# Minibinder design against an S1 motif domain-containing protein

The target is an S1 motif domain-containing protein from Micrococcales.

Target sequence: MDPDWIEHRRSDDRERVGWMKPVDDGFVAIDLLGRPRTGVVDWLHAEETLDALGIGYLADPYELRLESGDWLRVRIAEVSSASVRVKKDDWGDMSAPQIYYEVPFPVHEDLLRSLSRPDGR

Starting binder: GELEEFTIRLRSGRVFRFLAPRDADRYLEVYREGGEPFLLVIFIDTLPDGTKRFTYYEYRVTEEEAEELLR

The two are predicted to dock like this:
């Protein structure tokens, strides 16, 4: 993890929801996958963005890019500031082998991307 | 945290049981695979060092059960 990132926790439950990355005279809001979620904004805007994002997006389905260039459906199994572990999505097949992949932190969209359905949208 | 049992009881009498840490965040989703609905329950536990660990429970459900679960 970049040591310049400033940890942010929600005021209501003190849950870590991301970081503020200092850039020029402002901050970029960084989510728990290490992804920028804003441009350079002031502290309040970055804070409000992270509070609104929460952590629920970590429970979404994702795709992992394989060396072949194909995308594999995965779910997040563990997240830390050092790495992200994902599991091949077995779609409820209890006999499927448990296959895990390590993804470096910060996560790049070229390697791991969200499949979240619109919330109804 | 300590593990607790969580349950969901449907009108049919079907019961889903989950074991998860008391403080874990819970997310519930109904999704479709090959046209068949499934219940997915996701628990996110945050460890003292900030690491987040996920537990998934997944069950095939009927259309009526899916509608009840989404209410």
């Amino acid at each position: 993890m970049d040591p310049d990132w400033i940890e942010h926790r929600r005021s209501d439950d003190r849950e870590r929801v991301g970081w503020m990355k200092p850039v020029d005279d402002g901050f970029v809001a960084i989510d728990l996958l290490g992804r920028p979620r804003t441009g350079v904004v002031d502290w309040l805007h970055a804070e409000e963005t992270l509070d609104a994002l929460g952590i629920g997006y970590l429970a979404d389905p994702y795709e992992l890019r394989l060396e072949s260039g194909d995308w594999l459906r995965v779910r997040i199994a563990e997240v830390s500031s050092a790495s992200v572990r994902v599991k091949k999505d077995d779609w409820g097949d209890m006999s499927a082998p448990q296959i895990y992949y390590e993804v470096p932190f910060p996560v790049h969209e070229d390697l791991l991307r969200s499949l979240s359905r619109p919330d109804g949208r | 945290g300590e593990l607790e049992e969580f349950t969901i009881r449907l009108r049919s009498g079907r019961v889903f049981r989950f074991l998860a840490p008391r403080d874990a965040d819970r997310y519930l989703e109904v999704y479709r695979e090959g046209g068949e609905p499934f219940l997915l329950v996701i628990f996110i536990d945050t460890l003292p060092d900030g690491t987040k660990r996920f537990t998934y429970y997944e069950y095939r459900v009927t259309e009526e059960e899916a509608e009840e679960l989404l209410r």

Every structure and binding effect described here is a computed prediction, and none has been measured.

## The paired strands and neighboring loops

Trial 1 makes Phe54→Leu in binder strand 5, where phenylalanine touches target Leu58 and Ile76 through Val79. As a result, predicted affinity is gained, and this variant becomes the parent sequence, the best design so far and the base for further changes. Leucine keeps the backbone hydrogen bond to target Ala77 but no longer reaches Glu78 or Val79. Binder Thr46 and Lys52 gain contacts with target Glu15 and Arg16, respectively, so the benefit may be indirect.

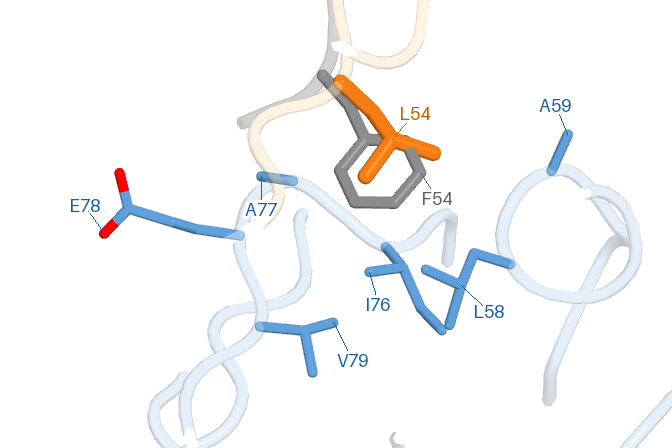
Phe54→Leu beside target Leu58 and Ile76 through Val79, with the old side chain gray, the new one orange and target residues blue. Dashes in these pictures mark polar contacts in a single prediction; some don't hold up in repeat predictions, and the text doesn't count them.

Trial 2 combines Tyr27→Glu, Leu54→Gly and Glu58→Met. The tyrosine, in strand 3, rests on target Gly56, the leucine meets Leu58, Ile76 and Ala77, and the glutamate, in strand 5, grazes Trp91 and Gly92. With these changes, the binder is expected to bind far less tightly. It docks differently: Glu27 finds no steady partner, Gly54 loses the backbone bond, and Met58 lands on target Ile55 and Ala59. Flexible glycine may weaken the strand pairing, though its effect is not isolated.

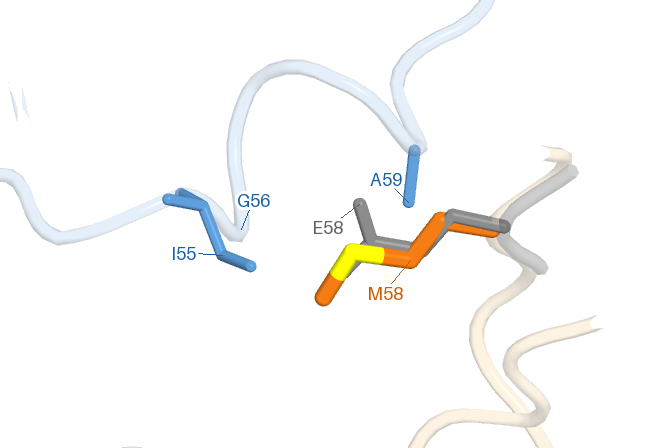
Glu58→Met near target Ile55, Gly56 and Ala59, with the old binder overlaid on the new pose.

Trial 3 makes Tyr31→Phe in strand 3, Leu54→Met and Glu58→Ala. The tyrosine and glutamate skim target Trp91 and Gly92, while the leucine lies against Leu58, Ile76 and Ala77. The variant's predicted affinity is similar to the parent sequence's, and it is not kept. Phe31 and Ala58 both touch target Trp91, while Met54 keeps leucine's contacts and adds Glu78, suggesting that this site accepts more than one hydrophobic shape.

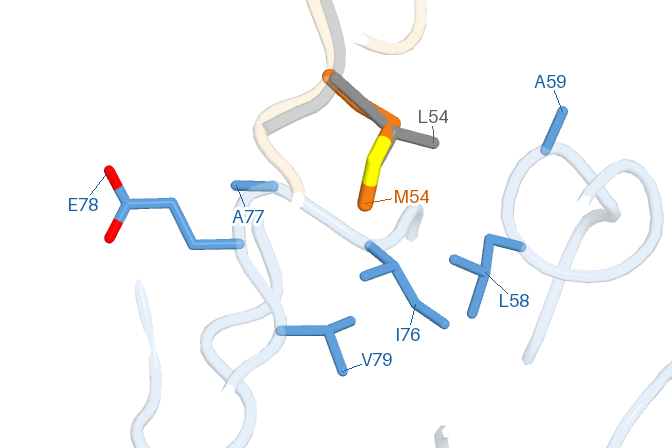
Leu54→Met beside target Leu58 and Ile76 through Val79.

Trial 4 makes Glu33→Arg in strand 3, where glutamate forms a salt bridge with target Arg73. Where this change is made, modelled affinity is preserved, and the parent sequence stays. Arginine lies against target Trp91 and hydrogen-bonds to its backbone, perhaps offsetting the lost salt bridge.

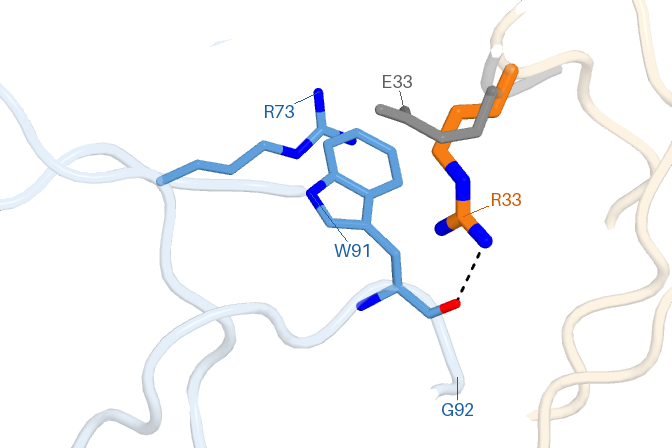
Glu33→Arg near target Arg73, Trp91 and Gly92.

Trial 5 joins Glu33→Arg with Lys52→Leu and Glu58→Tyr. Glu33 pairs with target Arg73, and Glu58 brushes the target's Trp91 loop. Lys52, in strand 5, forms a salt bridge with target Glu15 and contacts Arg16, Leu32, Leu58 and Val79. For this binder, predicted association is favored over the parent sequence, and all three changes carry forward. Arg33 touches target Trp91 and bonds to the Asp90 backbone, Tyr58 covers target Trp91 and Gly92, and Leu52 keeps only a backbone bond to target Val79. Aromatic packing by Tyr58 is a plausible contributor, but this trial cannot assign the credit.

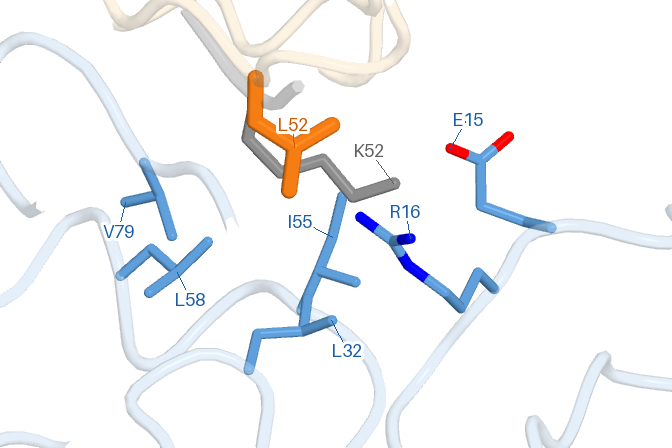
Lys52→Leu among target Glu15, Arg16, Leu32 and Val79.

## The target helix and Trp91

Trial 6 makes Arg33→Val, Ile42→Val in strand 4, and Leu52→Val. The arginine contacts target Asp90 and Trp91, the isoleucine Ala59, and the leucine Val79. Against the parent sequence, the variant ties on predicted affinity and is set aside. The valines retain all these partners except Asp90, so long side chains seem unnecessary here.

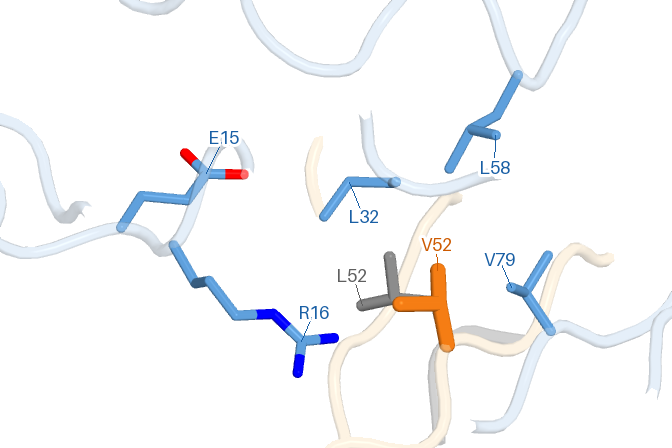
Leu52→Val near target Leu32, Leu58 and Val79.

Trial 7 makes Tyr31→Glu, Arg33→Ile and Ile42→Leu. The tyrosine and arginine lean on target Trp91 and hydrogen-bond to its loop, while the isoleucine meets Ala59. As a result of these changes, predicted affinity is lost. Ile33 and Leu42 keep their predecessors' packing, but Glu31 leaves target Trp91 for salt bridges with Arg73 and Arg75. Those charge pairs may not repay the lost loop contacts.

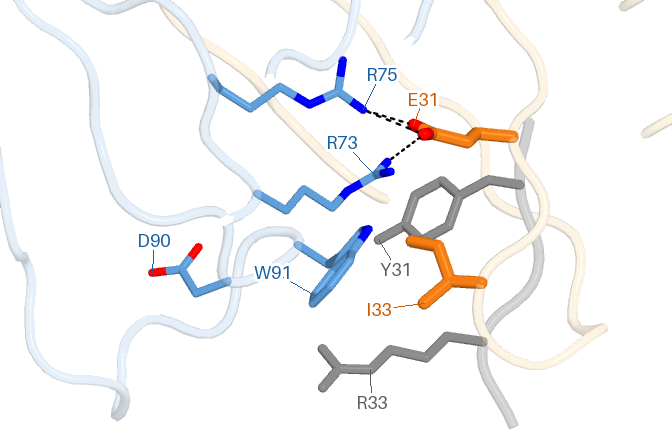
Tyr31→Glu and Arg33→Ile near target Arg73, Arg75, Asp90 and Trp91.

Trial 8 makes Tyr27→Asn and Glu29→Gln in strand 3, and Ile44→Val in strand 4. The tyrosine covers target Gly56 and Ala59, the glutamate pairs with Arg75, and the isoleucine touches Ile55. With these changes, the binder is expected to bind less tightly. Asn27 retains only target Ala59, Gln29 trades its salt bridge for a bond to that residue's backbone, and Val44 stays on target Ile55. Thinner helix coverage or the lost charge could be responsible.

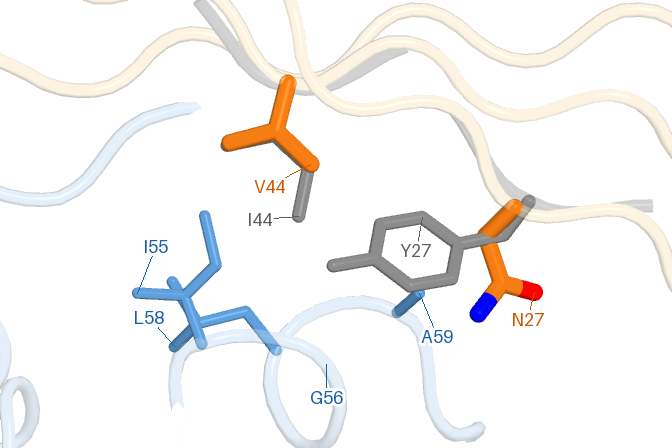
Tyr27→Asn and Ile44→Val beside target Ile55, Gly56 and Ala59.

Trial 9 makes Tyr27→Arg, Leu54→Ala and, also in strand 5, Tyr56→Asn. Tyr27 covers target Gly56 and Ala59, Leu54 meets target Leu58, Ile76 and Ala77, and Tyr56 lies along target Arg75 and Ile76. Computed affinity is similar to that of the parent sequence, which stays. Ala54 holds only target Ala77 and Asn56 hardly reaches the target, while Arg27 bonds to the target's Gly56 backbone and pairs with Asp60. New polar contacts may balance lost packing.

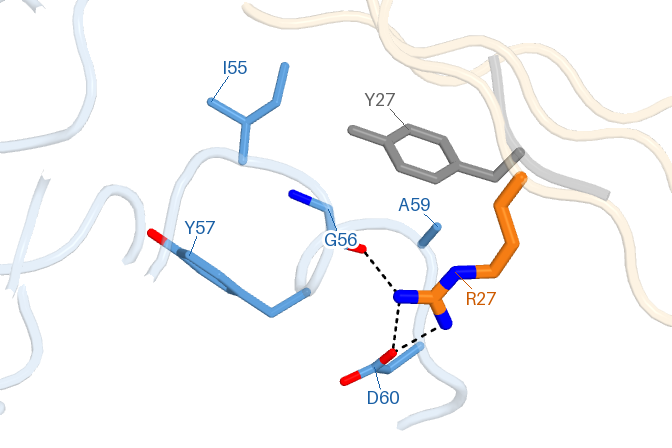
Tyr27→Arg beside target Gly56, Ala59 and Asp60.

Trial 10 tests Arg33→Leu alone, replacing a residue that touches target Trp91 and bonds to the Asp90 backbone. Where leucine is introduced, predicted affinity holds steady, and the change is not adopted. Only the Trp91 contact survives, suggesting that the hydrogen bond adds little.

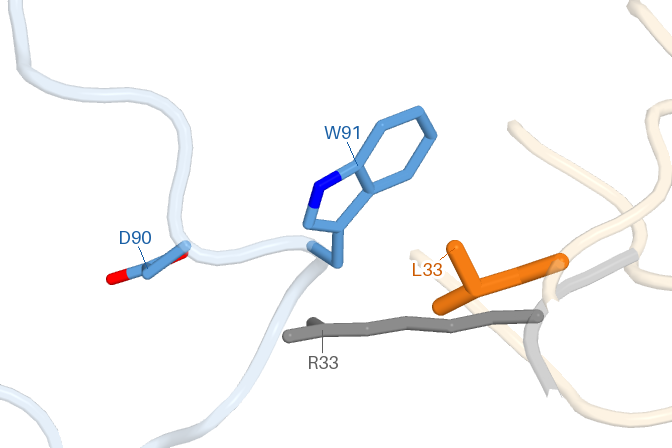
Arg33→Leu beside target Asp90 and Trp91.

## The charged patches around target Arg9, Arg75 and Glu78

Trial 11 makes Ile42→Thr, Gly50→Asp and Tyr56→Asp. The isoleucine touches target Ala59, the glycine in strand 5 grazes Arg16, and the tyrosine contacts Arg75 and Ile76. For the binder carrying these changes, modelled association is favored, making it the new parent sequence. Thr42 keeps target Ala59 and hydrogen-bonds to Arg75, which also forms a salt bridge with binder Asp56. Asp50 pairs with target Arg9 and touches Arg16, although it sits near the like-charged Glu7. Better matching of the target's arginines probably helps, with each change's share unknown.

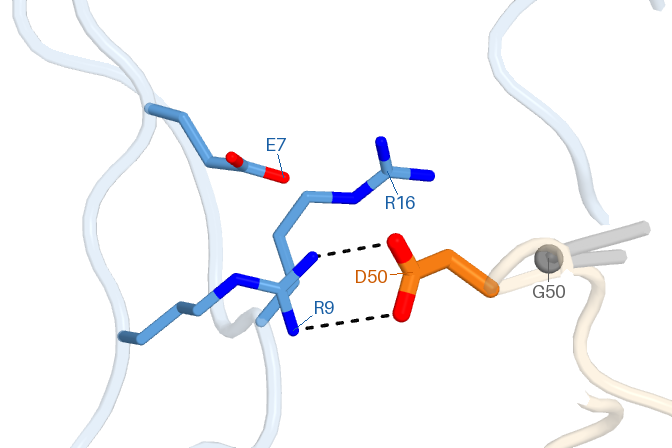
Gly50→Asp among target Glu7, Arg9 and Arg16.

Trial 12 makes Asp25→Lys in strand 3, Thr46→Ser in strand 4, and Asp50→Glu. In that order, the old residues brush target Ile55, hydrogen-bond to Glu15, and contact Arg9 and Arg16. Against the parent sequence, the variant ties on computed affinity and is dropped. Lys25 pairs with target Asp13 but approaches the positive Arg10, Ser46 scarcely meets target Glu15, and Glu50 keeps the bridge to target Arg9. Gains and losses may cancel.

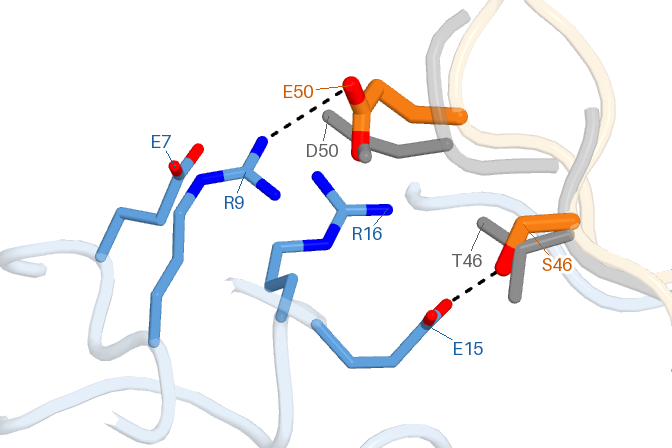
Asp50→Glu and Thr46→Ser near target Glu7, Arg9, Glu15 and Arg16.

Trial 13 makes Tyr31→Ala, Leu52→Met and Arg53→Leu. The tyrosine touches target Pro61 and Trp91, the leucine bonds to Val79 through its backbone, and the arginine in strand 5 pairs with Glu78. Predicted affinity is neither gained nor lost, so the parent sequence stands. Ala31 still meets target Trp91, Met52 adds target Leu32, and Leu53 rests on target Glu78. The ring at binder position 31 appears dispensable in this combination.

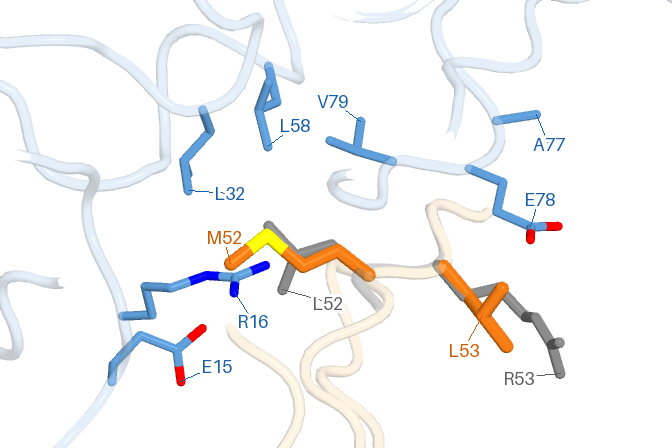
Leu52→Met and Arg53→Leu near target Leu32, Glu78 and Val79.

Trial 14 isolates Arg53→Leu, at the salt bridge with target Glu78. With this change, the binder is expected to bind just as tightly, and arginine stays. Leucine lies against the same glutamate. The bridge seems to contribute little, as is common when water competes for surface charges.

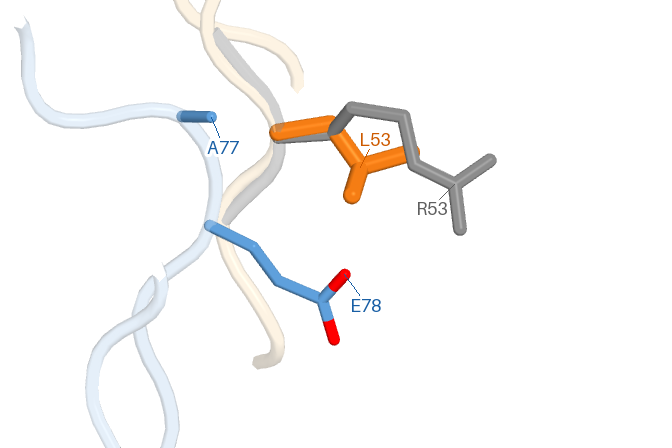
Arg53→Leu beside target Ala77 and Glu78.

## The target's Asp89–Gly92 loop and nearby strand

Trial 15 makes Tyr27→Gln, Arg33→Leu and Tyr58→Ile. Tyr27 covers target Gly56 and Ala59, and Arg33 touches target Trp91. Tyr58 hydrogen-bonds to target Asp89 and lies against it, Trp91 and Gly92. The variant's predicted affinity is far lower than the parent sequence's. Gln27 and Leu33 keep their partners, but Ile58 loses target Asp89, and binder Phe38 leaves target Trp91. Since Arg33→Leu is neutral in an earlier background, suspicion falls on position 58, though position 27 may contribute.

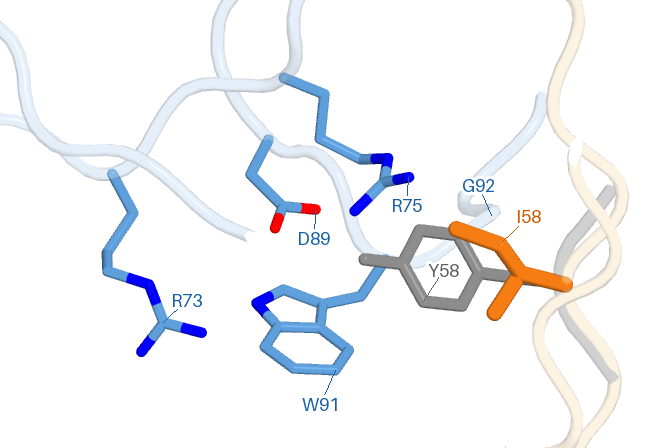
Tyr58→Ile near target Asp89, Trp91 and Gly92.

Trial 16 makes Phe38→Tyr and Leu47→Lys in strand 4, plus Leu54→Phe. Phe38 touches target Trp91, Leu47 has no lasting partner, and Leu54 meets target Leu58, Ile76 and Ala77. Where these changes are made, modelled affinity is preserved, and none carries forward. Tyr38 keeps its partner, Lys47 skims target Glu78, and Phe54 regains target Glu78 and Val79. Leucine's advantage in trial 1 may depend on its surroundings or be masked here.

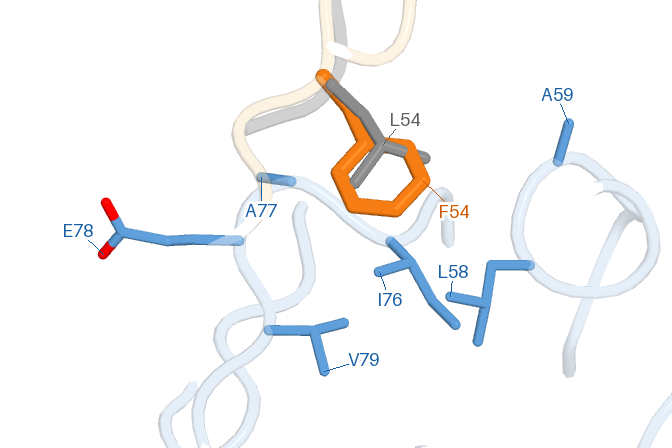
Leu54→Phe beside target Leu58 and Ile76 through Val79.

Trial 17 tests Phe38→Tyr alone, where the ring leans on target Trp91. For this binder, predicted association is on par with the parent sequence, which is retained. Tyrosine makes the same contact, and its hydroxyl apparently adds nothing useful.

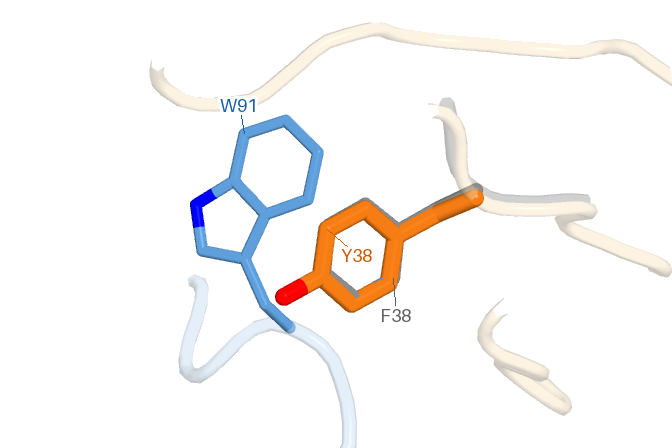
Phe38→Tyr beside target Trp91.

Trial 18 makes Tyr58→His, where tyrosine bonds to target Asp89 and covers Trp91 and Gly92. Against the parent sequence, the variant loses on predicted affinity. Histidine keeps Trp91 and Gly92 but misses Asp89, and binder Tyr27, Tyr31 and Phe38 also lose packing. Tyrosine's longer reach and hydroxyl may help seat this whole side of the binder.

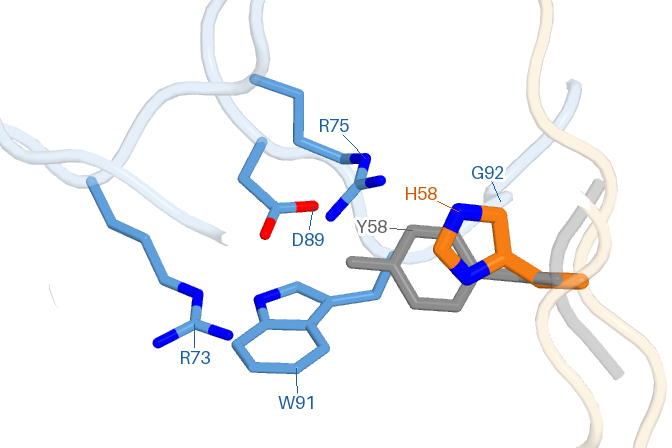
Tyr58→His near target Asp89, Trp91 and Gly92.

Trial 19 makes Asp56→Asn, where aspartate forms a salt bridge with target Arg75. As a result, computed affinity is lost. Asparagine only brushes that arginine, and binder Tyr31, Phe38 and Leu40 lose packing, even though binder Glu29 takes up a bridge to Arg75. Because aspartate and asparagine are nearly the same size, the charge at this position likely matters.

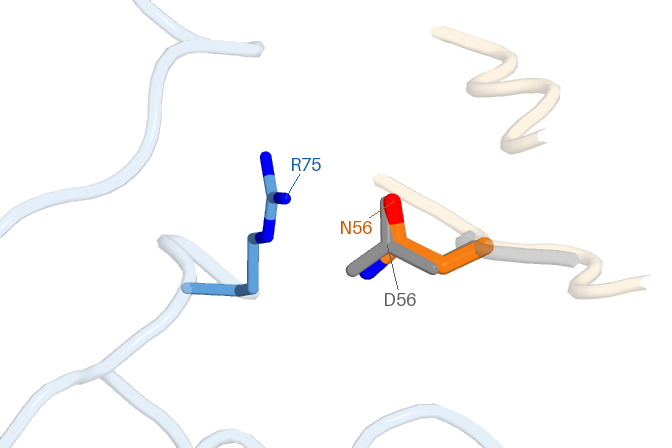
Asp56→Asn beside target Arg75.

## The interface as a whole

The best design is the one from trial 11, predicted to bind far more tightly than the start. It carries Glu33→Arg, Ile42→Thr, Gly50→Asp, Lys52→Leu, Phe54→Leu, Tyr56→Asp and Glu58→Tyr.

Final binder: GELEEFTIRLRSGRVFRFLAPRDADRYLEVYRRGGEPFLLVTFIDTLPDDTLRLTDYYYRVTEEEAEELLR

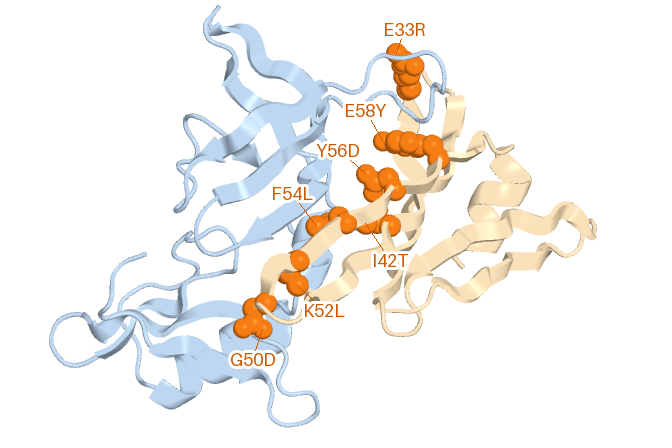
The final complex, with the target pale blue, the binder pale orange and side chains that differ from the start as orange spheres.

The predictions favor a binder strand whose backbone pairs with target Val79 and Ala77, here through positions 52 and 54. Leucine suits position 54, although methionine, phenylalanine and even alanine tie in combinations. The clearest side-chain preferences are tyrosine at 58, reaching target Asp89 while covering Trp91, and aspartate at 56, facing target Arg75 alongside binder Thr42.

Around these positions, the favored designs cover the target helix with Tyr27 and Ile44, surround target Trp91 with positions 31, 33 and 38, and place an acid at 50 near target Arg9, though that acid's own contribution is untested. Binder positions 33, 52 and 53 tolerate varied side chains, and 38 accepts either ring tried.

The predictions disfavor shortening binder Tyr58 or neutralizing Asp56. On the weaker evidence of combined changes, they also disfavor glycine at 54, an acid at 31, and trimming the helix contacts while removing the charge at 29.